The binder covers a mostly helical face of small ribosomal subunit protein uS4 from Nitrososphaeria, where arginines and lysines lie among alanines, leucines, polar side chains and a tryptophan. It is an 83-residue minibinder that sets two helices against this surface. All structures and outcomes described here come from computation, so they are predictions that no experiment has checked.

Target sequence, possibly a single domain of the protein: MGDPRKSKKNYNRPRSIWTSDQISSELYVVGSYGLRNKRELWKAQTEIARIRNQARALLSLSIDVRHEKETQLLNYISRLGLVSSGSSLDDVLNLKIEDILERRLQTIIMKKSNLKSPYQARQLVVHGHVSLGNRKINLPGYLVRKEEESQILVHFTPAIETSESIKNN

Starting binder: HMTKEERRERLIELIEEEIRLFMAAFEQQIRDIRRMEARLARRGGNDPELRRDLREARRELRESQRQFAKDIREKLELLAAEQ

Predicted complex (target, then binder):
Amino acid sequence: MGDPRKSKKNYNRPRSIWTSDQISSELYVVGSYGLRNKRELWKAQTEIARIRNQARALLSLSIDVRHEKETQLLNYISRLGLVSSGSSLDDVLNLKIEDILERRLQTIIMKKSNLKSPYQARQLVVHGHVSLGNRKINLPGYLVRKEEESQILVHFTPAIETSESIKNN
Amino acid sequence: HMTKEERRERLIELIEEEIRLFMAAFEQQIRDIRRMEARLARRGGNDPELRRDLREARRELRESQRQFAKDIREKLELLAAEQ
């Protein structure tokens, strides 16, 4: 199905000008957040693109039609801790991939526990040293909701913090 | 400011963009799953972390498909409401 709009030529533009900068940015993000593979980075990219597309769709509507859907979207984004109460659709459009990555359990653990690297935080989560309320959670990519943040408990042992090779504990 | 027809056209553009986002995501997810399956087969199935990653990737594929269907339905409802 052809697009009669004037922007069709732009869809076929080569990406060569920005390919090196995009690759460097992705490697930086993967390293900075301790992502295990490109799938984790790409999941976050897809989610932010989806959220932005939803916000743009609502902004394209007349006010009569969008109010309930706007409230639903803003409540969802606010519950994830990505925007504050009273935020607007424009604030949703300003979200960046880093905002989603900051809500990963792995990232929150690294920062709350003042760890040297995101990989150390990932190991704590995977090996069952993190609890959410009274249950252990081992999903580094779990997106921590705003209300859950205060329920996170990290159970360090000195042997694990100083050496990962100690297996008798 | 925007006419009814211009709002409908904009919404259709956003639907087309959602389809492009889904198709790109789907193709990459399938490629990634196939790579993990091949790797697990080479190890005779004896890689628990890879098994977990594969299970997670398959779940994410199903979730992506459900989310796409939900998003498209919602935009079609918005398009109908702009009658």

Edits always refer to binder residues, and each mutant is built on the best design so far.

The first mutant, L21I, changes a leucine in the binder's first helix that rests on target A49. The prediction for L21I is that binding goes up. Isoleucine keeps the same contact, so the contacts alone do not explain the gain, though its branched shape may fit better over the small alanine. L21I is carried forward.

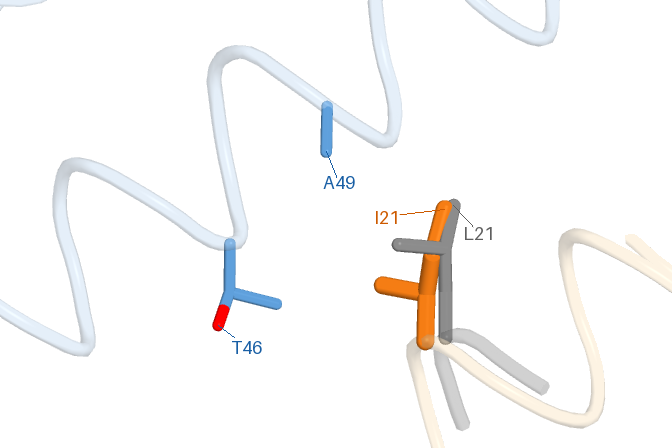
L21I near target T46 and A49, with the old side chain in gray, the new one in orange and target residues in blue. Here and below, any dashes link polar atoms that lie close in one sampled model; a bond that most other predictions lack is treated as absent in the text.

A57S replaces a second-helix alanine that only grazes target R39. With A57S, the binder likely ranks below the best design so far. The serine forms a hydrogen bond to R39 and binder Q29 meets target W42, but binder D71 loses its hydrogen bond to target Q54. The new bond may not repay that loss and serine's weaker preference for a helix. The edit is dropped.

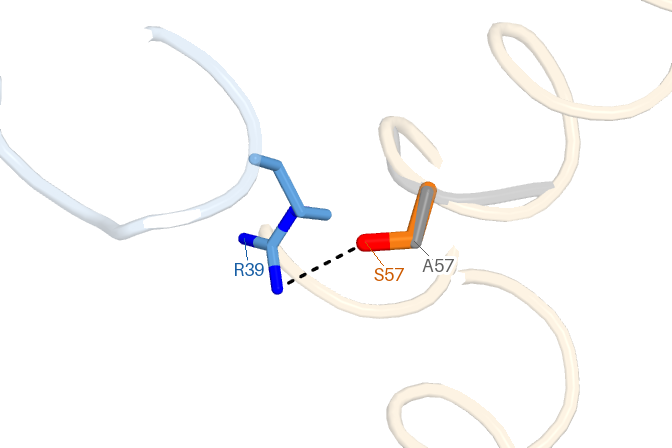
A57S beside target R39, with the old binder laid onto the new pose.

R7V alters a first-helix arginine that lies against target S60, L61 and S62. The computed result for this mutant is approximate parity with the best design so far. Valine merely brushes S60, which suggests that the arginine's wider reach adds little. R7 stays.

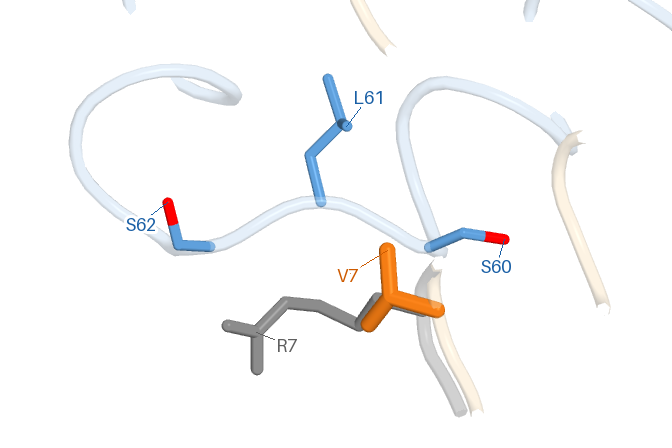
R7V with target S60, L61 and S62.

In L14D+R52L+D71E, the original L14 touches target N53, R56 and A57 and makes a backbone hydrogen bond to N53. Binder R52 bonds to the backbone of target N138, and D71 pairs with target R50 and bonds to Q54. For predicted binding, the combination is strongly detrimental, and it is discarded. The model cannot place this mutant reliably. Burying an aspartate against target A57 is a plausible cost, but the three edits cannot be separated.

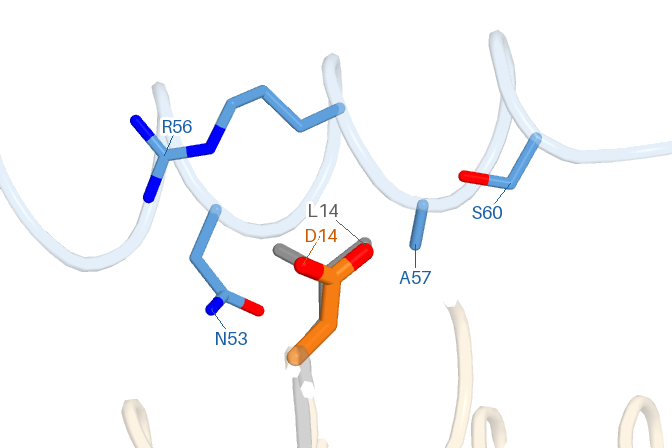
L14D with target N53, R56, A57 and S60, the mutant laid onto the earlier design's pose.

A57L+K75N changes the binder alanine near target R39 and a second-helix lysine that hydrogen-bonds to target N53. Judged against the best design so far, the pair confers greatly diminished binding in the model. The leucine presses on R39, while the asparagine hardly reaches target A57. Binder E18, D32 and L78 gain contacts with target N53, R39 and L58, respectively, and binder E17 loses its salt bridge to target R56. These changes do not readily explain so large a drop, although leucine may be too bulky here. Neither edit is kept.

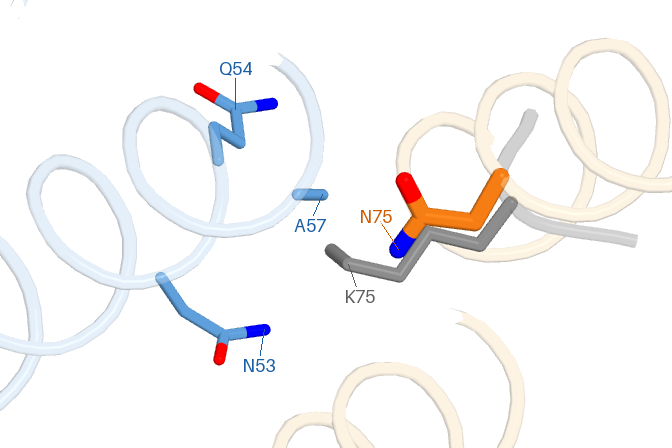
K75N with target N53, Q54 and A57.

R7K+E49A changes the arginine over target S60 to S62 and a second-helix glutamate that forms a salt bridge with target R36. The call for this pair is that predicted binding goes down, and it is set aside. Lysine retains only S60, and alanine has no lasting contact with the target. Because position 7 tolerates valine, the lost salt bridge is the likelier cause, though E49A is not tested alone.

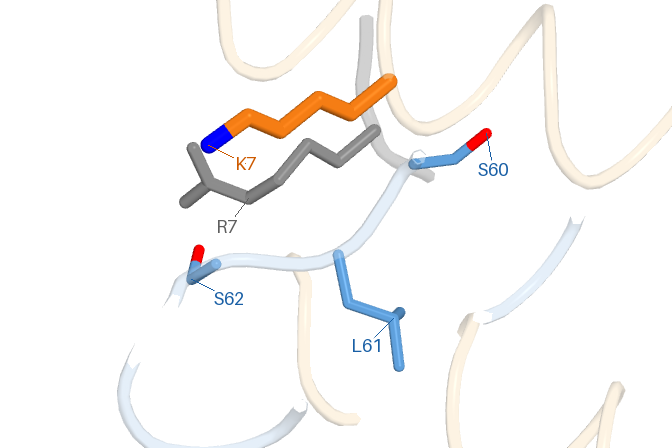
R7K with target S60, L61 and S62.

L14A+Q28K+K75M replaces the leucine against target N53, R56 and A57, a first-helix glutamine on target W42, and the lysine bonded to N53. With these edits, the binder likely ranks far above the best design so far. A14 keeps the backbone bond to N53 and the contact with target A57, K28 still lies on W42, and M75 lightly touches N53, Q54 and A57.

Binder E17, E18 and I21 all gain contacts with N53, that of E18 being a hydrogen bond. Binder R10 no longer sits near the like charge of target R56, although the E17 salt bridge to R56 and the contact of binder L11 with target A57 are also lost. A smaller residue at 14 may let the first helix settle around N53, but no single edit can be credited. All three are carried forward.

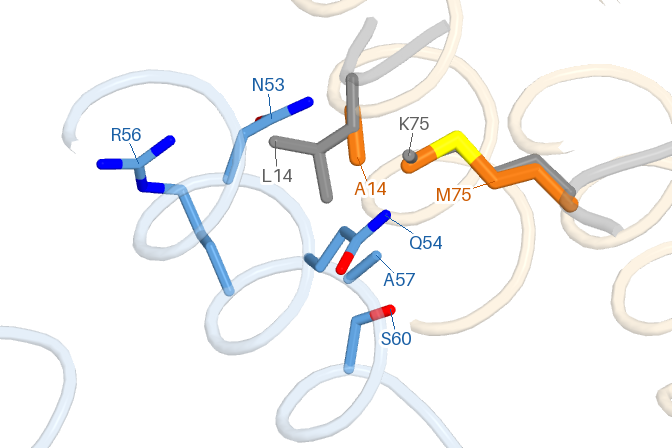
L14A and K75M with target N53, Q54, R56, A57 and S60.

L78I changes a leucine, late in the second helix, that rests on target L61. Here the computed result is a loss relative to the best design so far. Isoleucine still meets L61, but binder A57 loses contact with target R39. Branching close to the backbone may slightly alter how the helix lies. L78 is retained.

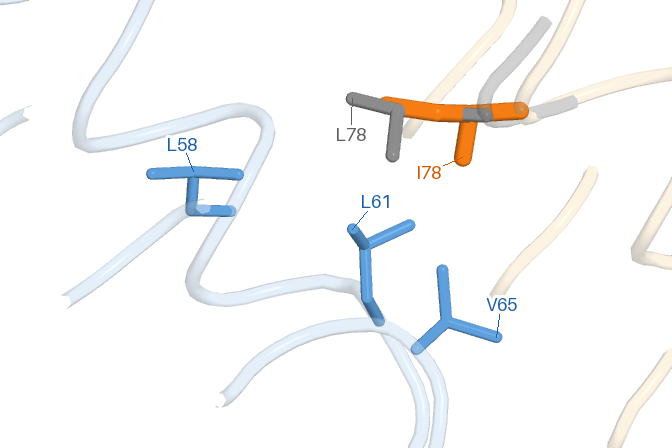
L78I with target L58, L61 and V65.

R7H+I21V+D71Y edits the arginine over target S60 to S62, the isoleucine on target A49 and N53, and the aspartate that engages target R50 and Q54. For binding, this set is predicted to be very harmful, and it is not adopted. No dependable pose emerges. Tyrosine cannot form a salt bridge with R50 and valine offers less surface than isoleucine, so either could contribute, and an effect of the histidine is not excluded.

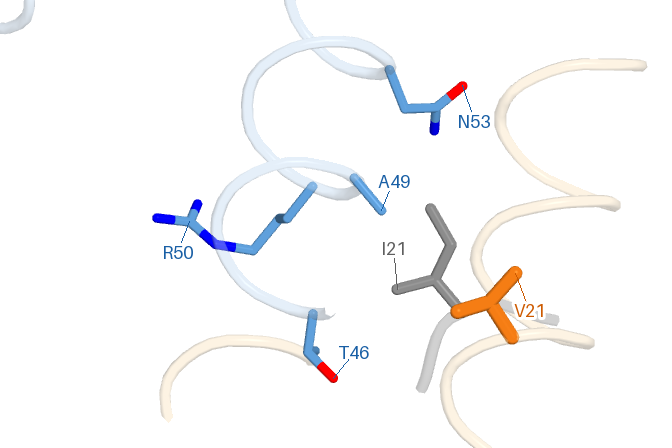
I21V with target T46, A49, R50 and N53, the mutant laid onto the earlier design's pose.

M36I+L78D replaces a first-helix methionine that skims target R39 and the leucine on target L61. Compared with the best design so far, the pair confers much weaker predicted binding. I36 makes no consistent contact, while D78 stays against L61 and forms a salt bridge with target K69. The pose shifts, and binder R10, A57 and E82 lose their packing against target S60, R39 and L61, respectively. A charge beside the nonpolar L61 may cost more than the salt bridge returns. Both edits are dropped.

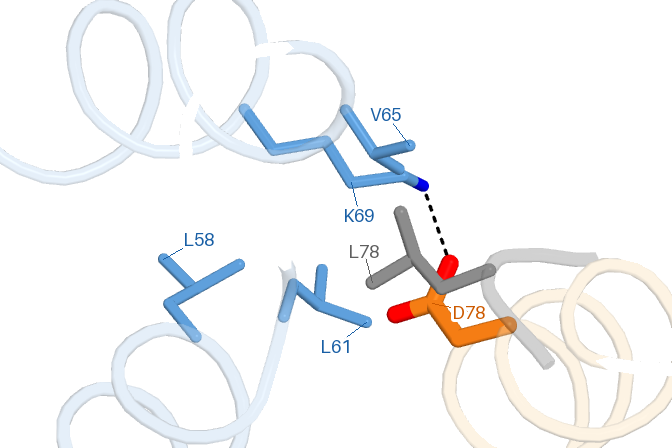
L78D with target L58, L61, V65 and K69.

R10M+I21L+D32H changes three first-helix residues: R10 on target S60, I21 on target A49 and N53, and D32, which is paired with target R39. The prediction is that binding falls sharply, so the set is discarded. M10 scarcely reaches S60, L21 keeps only A49, and H32 touches and hydrogen-bonds to R39 without the salt bridge. Binder L11 regains target A57, but binder A25 loses target T46, binder A57 loses R39, and binder E82 loses its bond to target S62. Reversing the favorable L21I and removing a charge pair probably both contribute.

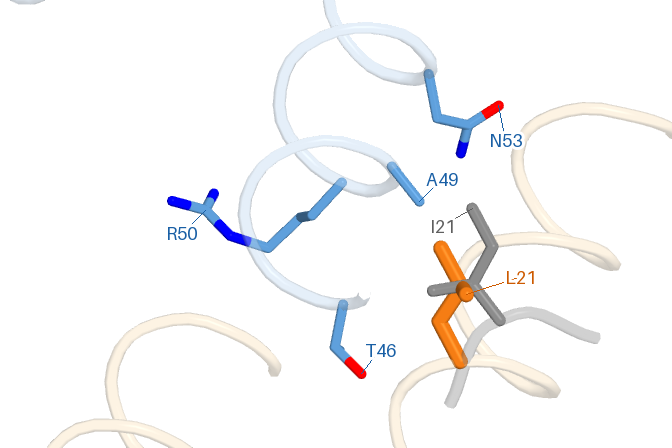
I21L with target T46, A49, R50 and N53.

Q67F+E82A replaces a second-helix glutamine lying on target R50 and a glutamate near the binder's end that touches target L61 and bonds to S62. With this pair, the binder likely ranks far below the best design so far. F67 stays on R50, and binder L11 and F22 gain target A57 and T46, respectively, but A82 only grazes L61. Losing the anchor at S62 is a reasonable explanation, though the phenylalanine may share the blame. Neither edit is kept.

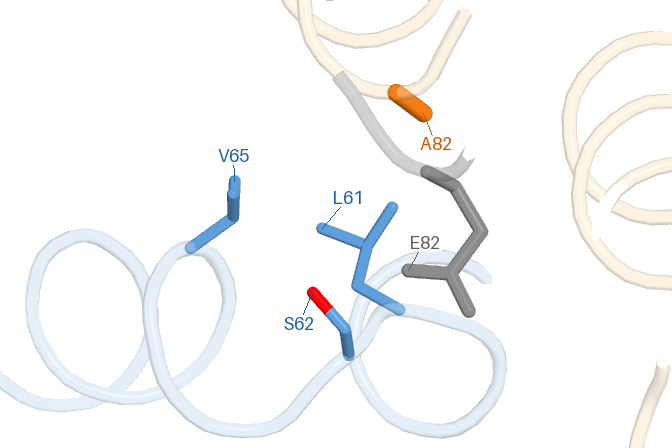
E82A with target L61, S62 and V65.

L78E changes only the leucine on target L61. The modelled result is a large loss relative to the best design so far, and the edit is dropped. The mutant has no well-defined position on the target. Together with the isoleucine and aspartate mutants, this suggests that the site needs both the shape and the nonpolar character of leucine, despite the nearby target K69.

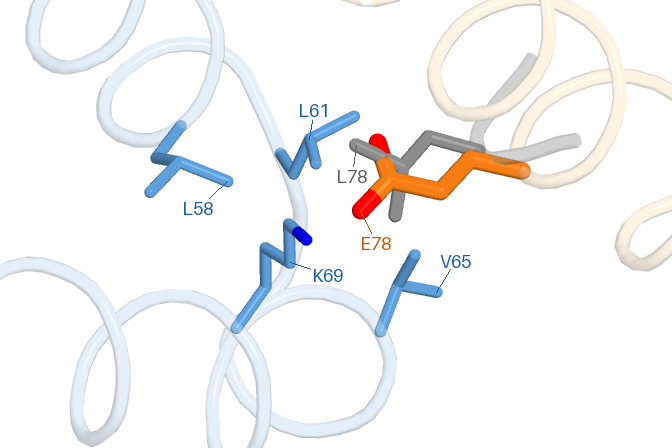
L78E with target L58, L61, V65 and K69, the mutant laid onto the earlier design's pose.

R10E+E49R+D71R reverses the charges of the arginine on target S60 and the acids paired with target R36 and R50. For predicted binding, the reversal is severely detrimental, and it is not retained. The model again leaves the placement uncertain. Arginines at 49 and 71 would face target arginines, so repulsion is a likely cause, although no edit is isolated.

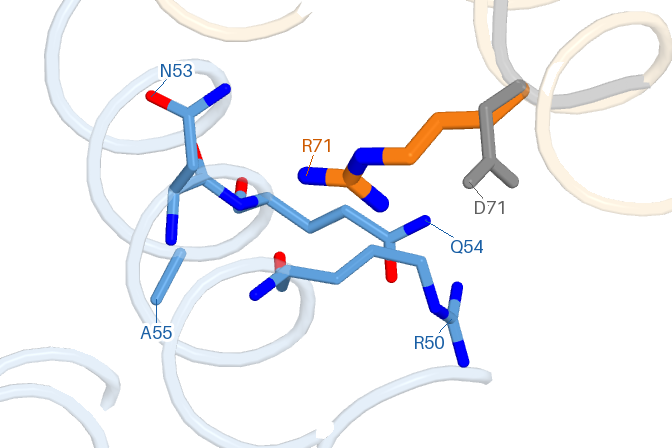
D71R with target R50, N53, Q54 and A55, the mutant laid onto the earlier design's pose.

L11F+E18Q changes a first-helix leucine touching target L61 and the glutamate that hydrogen-bonds to target N53. Judged against the best design so far, the pair confers improved binding in the model. F11 spans target A57 and L61, and Q18 preserves the bond to N53. Binder F22 and L78 gain target R50 and K69, respectively, while binder R10 leaves target S60. The ring probably covers the nonpolar patch more fully, but the glutamine may also help. Both edits are carried forward.

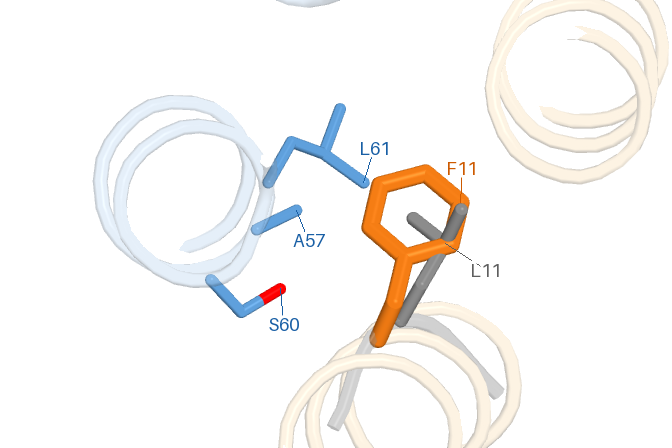
L11F with target A57, S60 and L61.

This last mutant is the best design overall, carrying L11F+L14A+E18Q+L21I+Q28K+K75M. Its interface is modelled with confidence, and it is predicted to bind far better than the starting binder.

Final binder: HMTKEERRERFIEAIEEQIRIFMAAFEKQIRDIRRMEARLARRGGNDPELRRDLREARRELRESQRQFAKDIREMLELLAAEQ

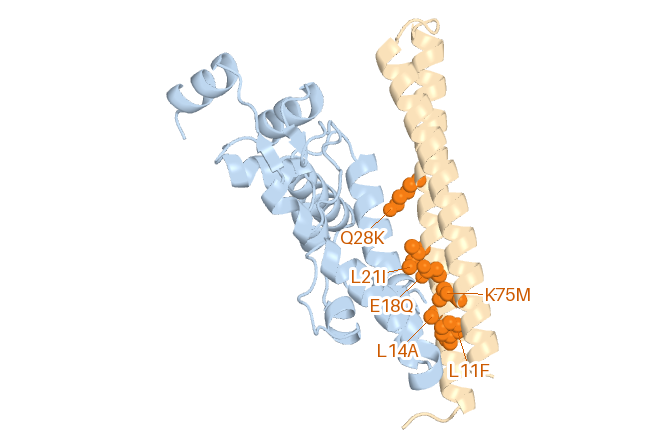
The final complex, with the target in pale blue, the binder in pale orange and the side chains that differ from the start as orange spheres.

Against this target, the predictions favor nonpolar cover for target A49, A57 and L61: isoleucine at binder position 21, leucine at 78 and, on the evidence of a paired edit, phenylalanine at 11. Around target N53 they favor a small residue at 14 and a hydrogen-bonding side chain at 18. Lysine at 28, on target W42, and methionine at 75 are supported only together with A14. Alanine is preferred at binder position 57, while position 7 tolerates valine.

The favored design also meets the target's positive charges with acids, pairing binder D32 with R39, D53 with R36, D71 with R50 and E74 with K69, while binder E82 bonds to target S62. The predictions argue against acids at 78, basic residues facing target arginines, and combinations that alter D32, D71 or E82. An added hydrogen bond or salt bridge is not enough to improve predicted binding when contacts elsewhere are lost.